# Mutating a nanobody against a TIGR00725 family protein

The target, a TIGR00725 family protein: MQIAVIGRGDCSEEEYREAEAVGRLIAGNRGTVCCGGLGGVMEAACKGAKEAGGTTVGILPDTGDGNAYLDVVIRTGMGHARNVVLVNSADAVIAVGGGYGTLSEIAVALKTGKPVFGLRTWKIEGVTACATPEEAVTLAVRAGRRSRPSRSPRGPGGPA

The starting nanobody: EVQLLESGGGEVQPGGSLRLSCAASGFTISDSNTSWYRQAPGKQREWVSTIRANGRTAYAESVKGRFTISRDNAKNTLYLQMSSLRAEDTAVYYCAKPSLRLGYSYTHFTVDRYWGQGTLVTVKP

Structure prediction before any mutation:
């Protein structure tokens, strides 16, 4: 199960703590954190996930290395078009605060039928407002199970 | 075929030091992000540290300042230097590398990890 965490790259300390808790909780539910791979909310979610033993994926707009907590770095070089790839790869989306980059990801998610859960983010029809990281992740994991009925082929060397 | 083989575990007194090694084959260690994890009996596996392909490092808060991750690219080997060891550091230590699988349209992916078999570190009470 892959859950996208979206939010500002230059977030507040409160947003950072919320995103870190979101990442930890996703990993605790054996989910993979997907993000834009940069700083702020993206970095915090990756940090929280790593501390809980989880897997992290950065889908970067450029060809750089992203934040320090990424297991996988996907260097798209697509600029803003990367937001579509991020949303497409997600079973559910959790937005933590955010600006116009977050809004564009929310819009893509809503247009493509991805469930979206928000923590102090844009108030838009279709975005489920959540009070806590626990609520957001619980709902996202539950919704993500419903939106992914079939599996992709496994790569070599999976867990033995 | 990717393989990871940990070694260097053993018994140590509190405050002591130990260096773990992870011999990698089937890939070039400097081209990948590689990590140490640990699992104490009856607990879930927890992340310890990561070294990235570009050499940047990150650490769990519980080990910052005490553990140092490094690698030797000529030997294709990952290391974990542990110092100021405590009873709560007792665990089986694993090295790991991510494995990416791309979906049908390449706009969809799944990530798993390769794991070693682990090496036991015991810090005596």
């Amino acid at each position: 199960m892959q859950i996208a965490v979206i939010g500002r790259g230059d977030c507040s300390e409160e947003e950072y703590r919320e995103a870190e808790a979101v990442g930890r909780l996703i990993a605790g539910n054996r989910g993979t954190v997907c993000c834009g791979g940069l700083g702020g909310v993206m970095e915090a979610a990756c940090k929280g996930a790593k501390e809980a033993g989880g897997t992290t994926v950065g889908i970067l707009p450029d060809t750089g290395d992203g934040n320090a907590y990424l297991d996988v770095v996907i260097r798209t070089g697509m600029g803003h078009a990367r937001n579509v790839v991020l949303v497409n790869s997600a079973d559910a989306v959790i937005a933590v605060g955010g600006g116009y980059g977050t809004l564009s990801e929310i819009a893509v998610a809503l247009k493509t039928g991805k469930p979206v859960f928000g923590l102090r983010t844009w108030k838009i029809e279709g975005v489920t407002a959540c009070a806590t990281p626990e609520e957001a992740v619980t709902l996202a994991v539950r919704a993500g199970r419903r939106s992914r009925p079939s599996r992709s082929p496994r790569g070599p060397g999976g867990p033995a | 075929e990717v393989q990871l083989l940990e070694s260097g575990g053993g018994e140590v007194q509190p405050g002591g030091s130990l260096r773990l090694s992870c011999a990698a084959s089937g890939f070039t260690i400097s081209d990948s992000n590689t990590s140490w994890y640990r699992q104490a009996p009856g607990k879930q596996r927890e992340w310890v540290s990561t070294i990235r392909a570009n050499g940047r490092t990150a650490y769990a808060e519980s080990v910052k300042g005490r553990f140092t991750i490094s690698r030797d690219n000529a030997k294709n080997t990952l290391y974990l230097q542990m110092s100021s060891l405590r009873a709560e550091d007792t665990a089986v230590y694993y090295c790991a590398k991510p494995s990416l699988r791309l979906g049908y349209s390449y706009t969809h992916f799944t990530v798993d990890r390769y794991w070693g078999q682990g090496t036991l570190v015991t810090v005596k009470p």

Nothing here was measured: structures and outcomes alike are computed predictions. Numbering is sequential along each chain rather than by an antibody scheme.

The site centred on target strand residues Gln2, Thr55, Val57, Ile59, Val72 and Ile74, covered by Leu100, Phe109 and Val111 of the binder's CDR3 loop. CDR1 and CDR2 met the target loop from Asp65 to Asp71. Helical target residues completed the site, with Lys50 and Glu51 facing the binder's framework and Asn88 and Ser89 facing CDR3. Each step modified the template, the best design so far.

## Step 1: Lys52 and Gly108

With lysine in place of Arg52 and glycine in place of His108, predicted target engagement fell below that of the starting design. Arg52 had hydrogen-bonded to the backbone of target Asp65, Gly66 and Asn67, and His108 to target Asn88 and Arg148. Losing those bonds may have mattered, but the variant could not be placed reliably.

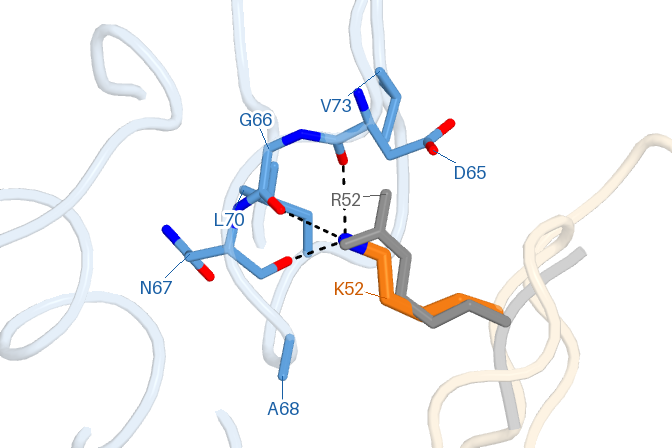
Lysine in place of Arg52 near target Asp65 to Ala68, with the old side chain gray, the new one orange and target residues blue. Here and below, any dashes link polar atoms that lie close in one sampled model; the text goes by what most predictions agree on, which may be fewer bonds.

## Step 2: Gln56

For glutamine in place of Arg56, the computed verdict was essentially no change, and the template stayed. The hydrogen bond to target Gly66's backbone dwindled to a glancing contact, while binder Arg113 gained a salt bridge to target Asp71. The lost bond was perhaps minor, or compensated.

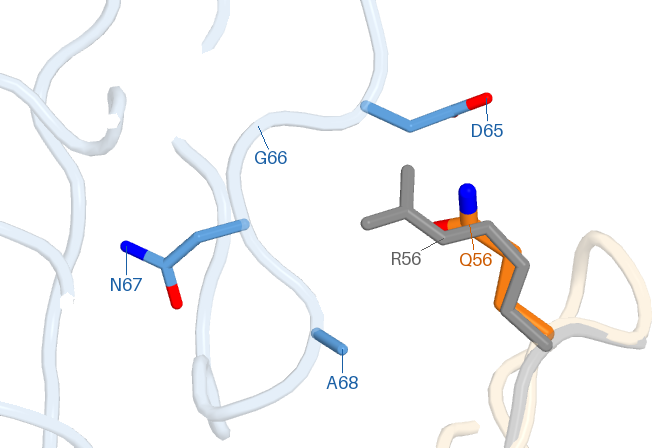
Glutamine in place of Arg56, beside target Gly66 and its neighbours.

## Step 3: Leu58 and Met111

Leucine in place of Ala58 and methionine in place of Val111 gave looser predicted binding. Ala58 had rested against target Ala68 and Tyr69, and Val111 against target Thr55, Val57 and Val72. Either larger side chain might have crowded its site, though no dependable pose emerged to show it.

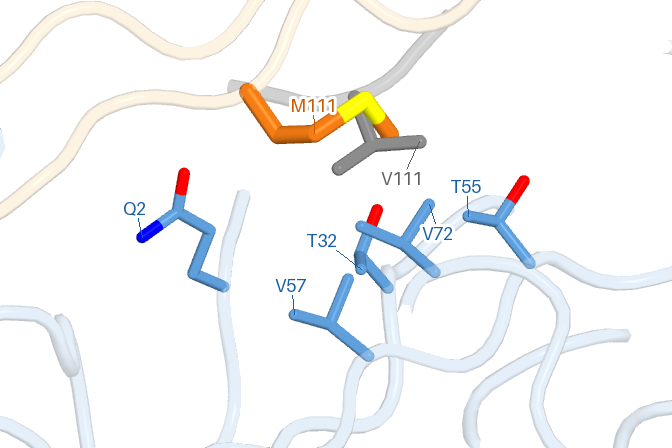
Methionine in place of Val111, near target Thr55, Val57 and Val72.

## Step 4: Ile99 and Ile107

Applied to the template, isoleucine in place of both Ser99 and Thr107 strongly favored predicted binding, and both mutations were kept. Position 99 made no lasting target contact before or after. Position 107 exchanged a backbone hydrogen bond to target Ser89 for packing against Asn88 and Ser89, plausibly through isoleucine's larger nonpolar surface. This step could not apportion the credit.

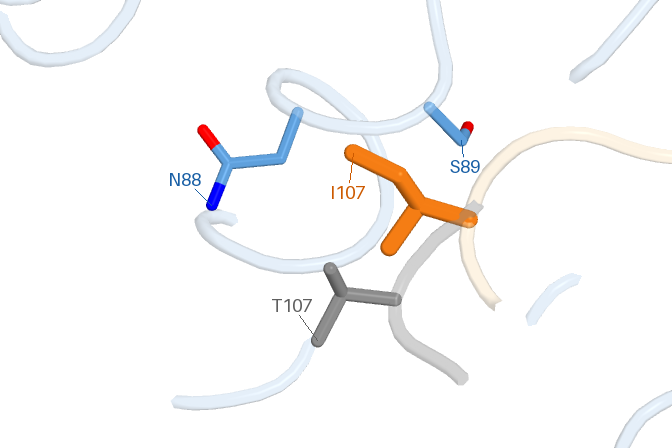
Isoleucine in place of Thr107, beside target Asn88 and Ser89.

## Step 5: Asp33 and Leu109

Aspartate in place of Asn33 and leucine in place of Phe109 sharply reduced modelled engagement, leaving no trustworthy pose. Asn33 had hydrogen-bonded to the backbone of target Leu70 and Asp71, and aspartate lacks its amide donor. Phe109 had lain against target Gln2, Cys34 and Val57, which leucine might cover less well. Either could explain the loss.

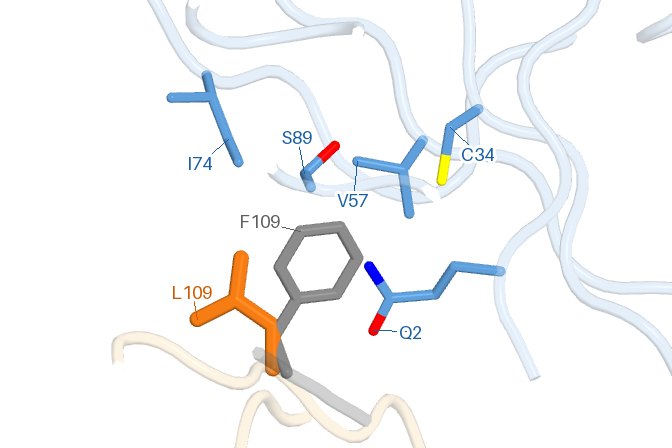
Leucine in place of Phe109, superposed on the template's pose, near target Gln2, Cys34 and Val57.

## Step 6: His107

For histidine in place of Ile107, the predicted verdict was severe impairment. Packing against target Asn88 and Ser89 gave way to the backbone hydrogen bond seen with threonine. This single mutation showed that position 107 mattered in its own right, probably through side-chain fit.

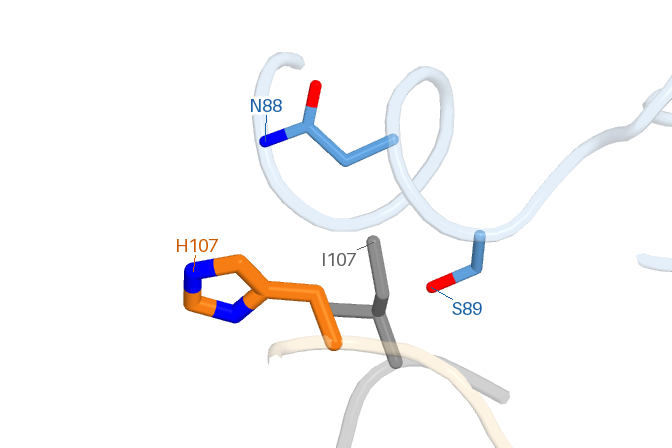
Histidine in place of Ile107, beside target Asn88 and Ser89.

## Step 7: Trp113

With tryptophan in place of Arg113, we saw much tighter predicted binding, and this became the template. Arginine had formed a salt bridge with target Asp71 but sat near the positive Lys50. Tryptophan kept a hydrogen bond to target Thr55 and leaned against Asp71. The pose shifted, bringing binder Trp115 onto target Pro159. Relieved repulsion and added packing may both have helped.

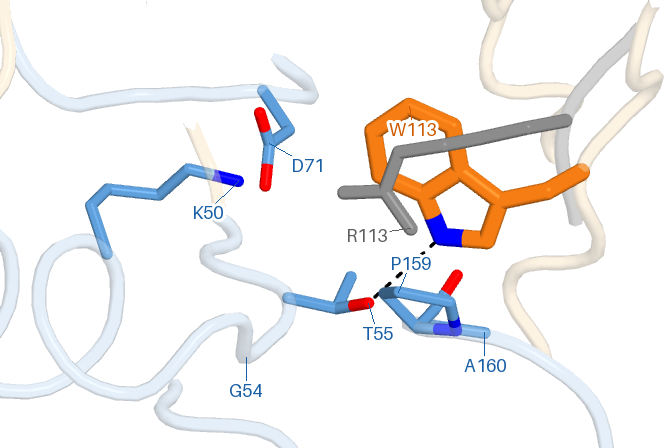
Tryptophan in place of Arg113, among target Lys50, Thr55, Asp71 and Pro159.

## Step 8: Gln110 and His113

Applied together, glutamine in place of Thr110 and histidine in place of Trp113 strongly disfavored computed binding. Position 110 remained marginal, whereas His113 only grazed target Thr55 and Asp71. The pose moved, and binder Trp115 lost target Pro159. The smaller ring was the likelier cause, suggesting that removing arginine's charge was not enough.

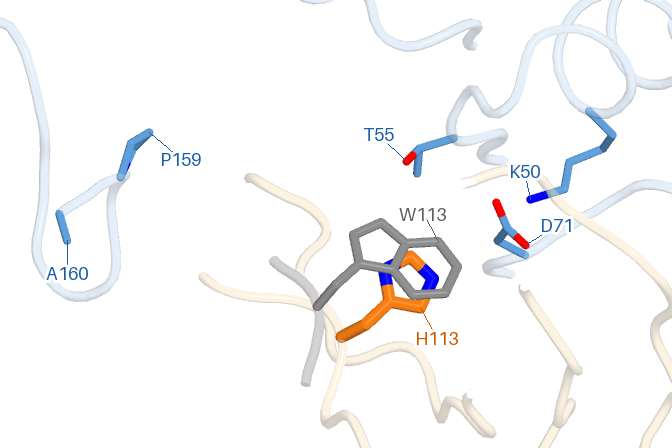
Histidine in place of Trp113, near target Thr55, Asp71 and Pro159.

## Step 9: Arg33 and Ile113

With arginine in place of Asn33 and isoleucine in place of Trp113, predicted engagement dropped far below the template's. No reliable pose was available, but arginine may be too long to reproduce the bonds to target Leu70 and Asp71, and isoleucine's side chain cannot hydrogen-bond to target Thr55.

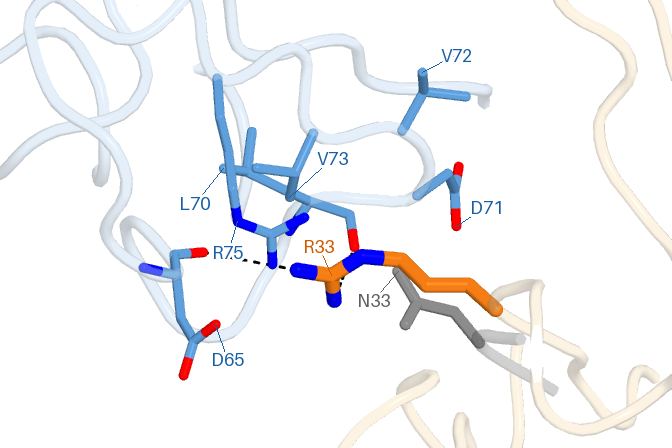
Arginine in place of Asn33, near target Leu70 and Asp71.

## Step 10: Tyr100 and Glu102

For tyrosine in place of Leu100 and glutamate in place of Leu102, the modelled verdict was impairment. Leu100 had touched target Val72 and Ile74, while tyrosine retained only Val72, perhaps fitting this aliphatic patch less well. Position 102 had no persistent contact either way, and binder Trp115 lost target Pro159.

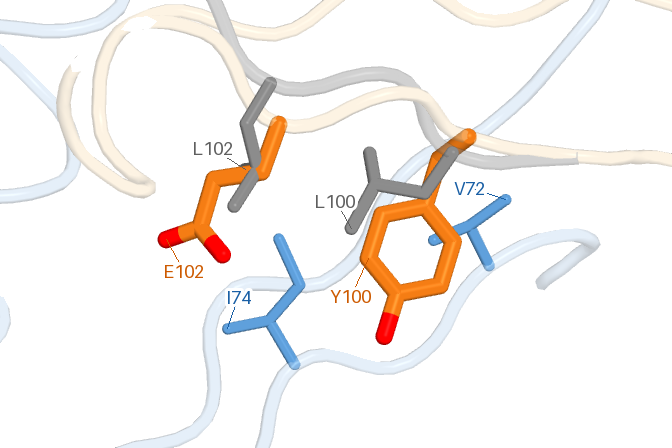
Tyrosine in place of Leu100 and glutamate in place of Leu102, with target Val72 and Ile74.

## Step 11: Pro58 and Phe106

Proline in place of Ala58 and phenylalanine in place of Tyr106 gave tighter predicted binding, and both entered the template. Proline preserved alanine's contacts with target Ala68 and Tyr69. Tyr106 had lacked a stable partner, but phenylalanine reached target Val85. Shedding the hydroxyl may have suited that nonpolar neighbour, although proline could also have helped by stiffening CDR2.

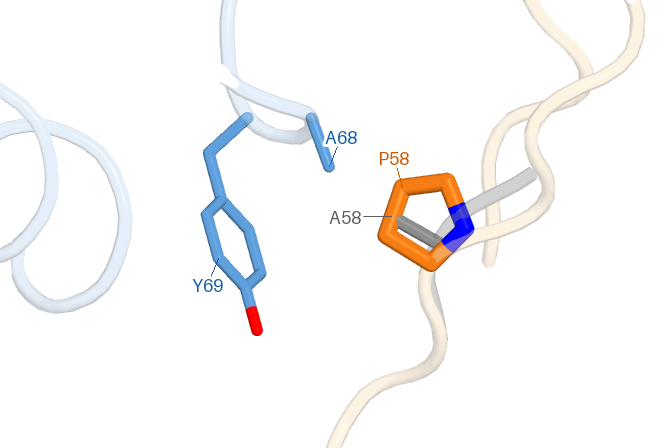
Proline in place of Ala58, beside target Ala68 and Tyr69.

## Step 12: Arg54

Applied to the template, arginine in place of Asn54 was about neutral for predicted binding and was not kept. It stayed against target Asp65, but its hydrogen bond moved from there to the backbone of Thr63. Binder Arg52 gained a salt bridge to Asp65, possibly offset by the new arginine's proximity to target Arg75.

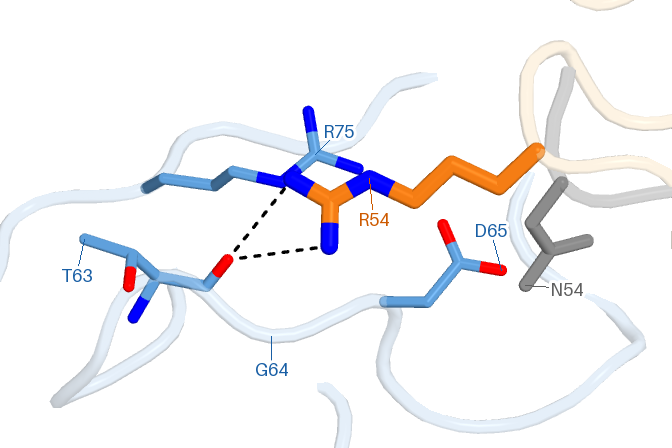
Arginine in place of Asn54, near target Thr63, Asp65 and Arg75.

## Step 13: His109 and Ser110

Histidine in place of Phe109 and serine in place of Thr110 left computed engagement comparable, so the template stood. Histidine kept target Gln2 and Ile74, hydrogen-bonding to the former, but lost Val57, Ile59 and Ser89. Position 110 lost its faint touch on target Gln2. New contacts from binder Leu102 and Phe106 to target Ile74 may have compensated.

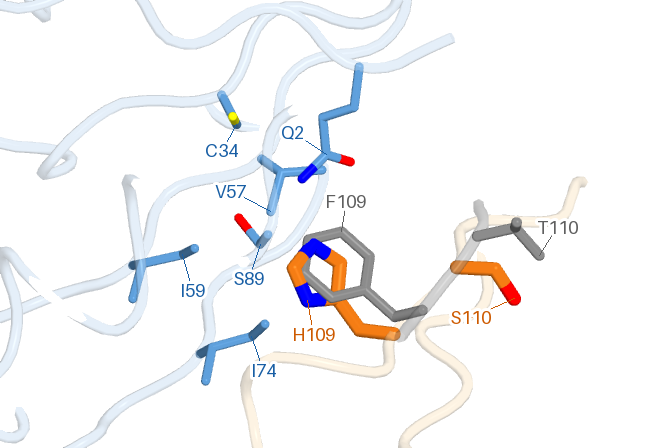
Histidine in place of Phe109 and serine in place of Thr110, near target Gln2, Val57 and Ile74.

## Step 14: Lys56 and Asp107

For lysine in place of Arg56 and aspartate in place of Ile107, the predicted verdict was little change, and neither was retained. Lysine gave up arginine's contacts with target Gly66 and Ala68. Aspartate lost target Ser89 but stayed against Asn88 and hydrogen-bonded to it. Engaging Asn88 may therefore matter more here than hydrophobicity.

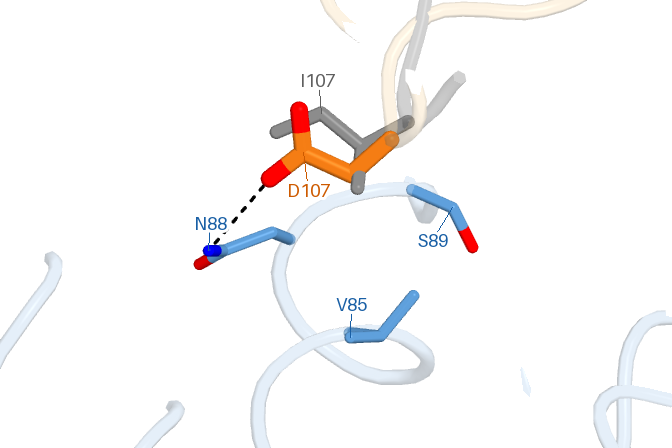
Aspartate in place of Ile107, near target Val85, Asn88 and Ser89.

## Step 15: Met52 and Ile106

With methionine in place of Arg52 and isoleucine in place of Phe106, predicted binding held steady, and the template was unchanged. Methionine kept target Ala68 but lost the bonds to the Asp65 and Asn67 backbone, which thus seemed dispensable in this template. Isoleucine preserved the nonpolar contact with target Val85.

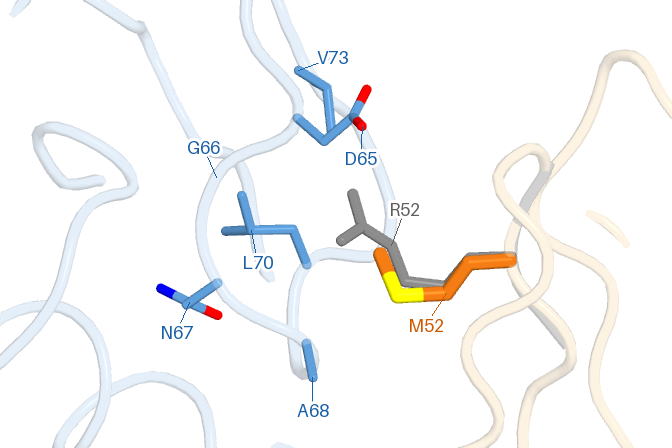
Methionine in place of Arg52, near target Asp65, Asn67 and Ala68.

## Step 16: Val52 and Asn109

Applied to the template, valine in place of Arg52 and asparagine in place of Phe109 disfavored predicted binding. Valine, like methionine, kept only target Ala68. Asparagine surrendered the ring's broad packing and merely brushed target Gln2 and Arg148, while binder Asn33 lost its bond to target Asp71. The missing ring was the likelier cause, though it was not isolated.

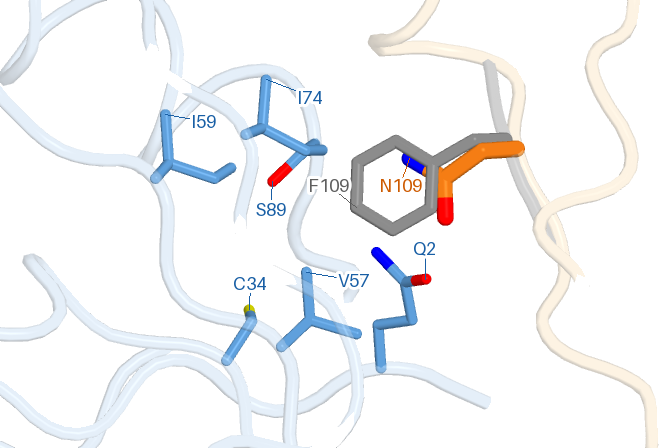
Asparagine in place of Phe109, near target Gln2, Val57, Ile59 and Ile74.

## The resulting design

The best design came from step 11: EVQLLESGGGEVQPGGSLRLSCAASGFTISDSNTSWYRQAPGKQREWVSTIRANGRTPYAESVKGRFTISRDNAKNTLYLQMSSLRAEDTAVYYCAKPILRLGYSFIHFTVDWYWGQGTLVTVKP

It carried Pro58, Ile99, Phe106, Ile107 and Trp113. It was predicted to bind far better than the start, with a confidently modelled interface.

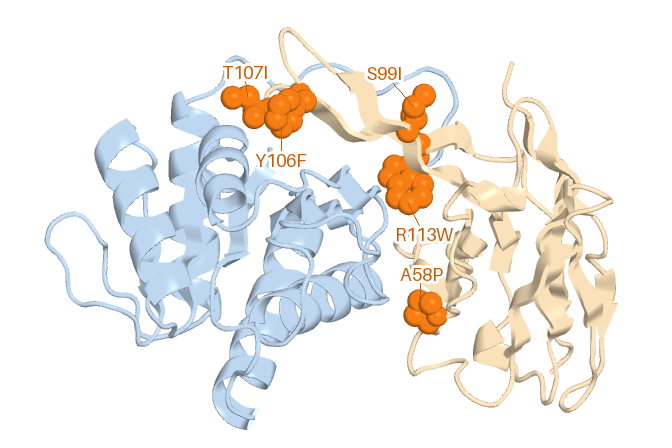
The whole final complex, with the target pale blue, the binder pale orange and side chains differing from the start as orange spheres.

## What this target wants

The predictions favored a largely nonpolar CDR3 across the target's strands, anchored by binder Leu100, Phe109 and Val111. The clearest preferences were tryptophan at 113, against target Thr55 and Asp71, and a side chain at 107 that engages target Asn88, whether isoleucine or apparently aspartate. At 106, phenylalanine or isoleucine suited target Val85. At 109, a flat ring seemed preferable, with histidine tolerated.

Along the target loop, the predictions favored keeping binder Asn33 for backbone hydrogen bonds and a compact residue at 58. Binder positions 54 and 56 were permissive, and 52 accepted methionine.

They argued most directly against histidine at 107 and arginine at 113. Paired mutations, where blame is less certain, also cautioned against charge at 33, histidine or isoleucine at 113, leucine or asparagine at 109, and bulkier replacements such as Leu58, Tyr100 and Met111.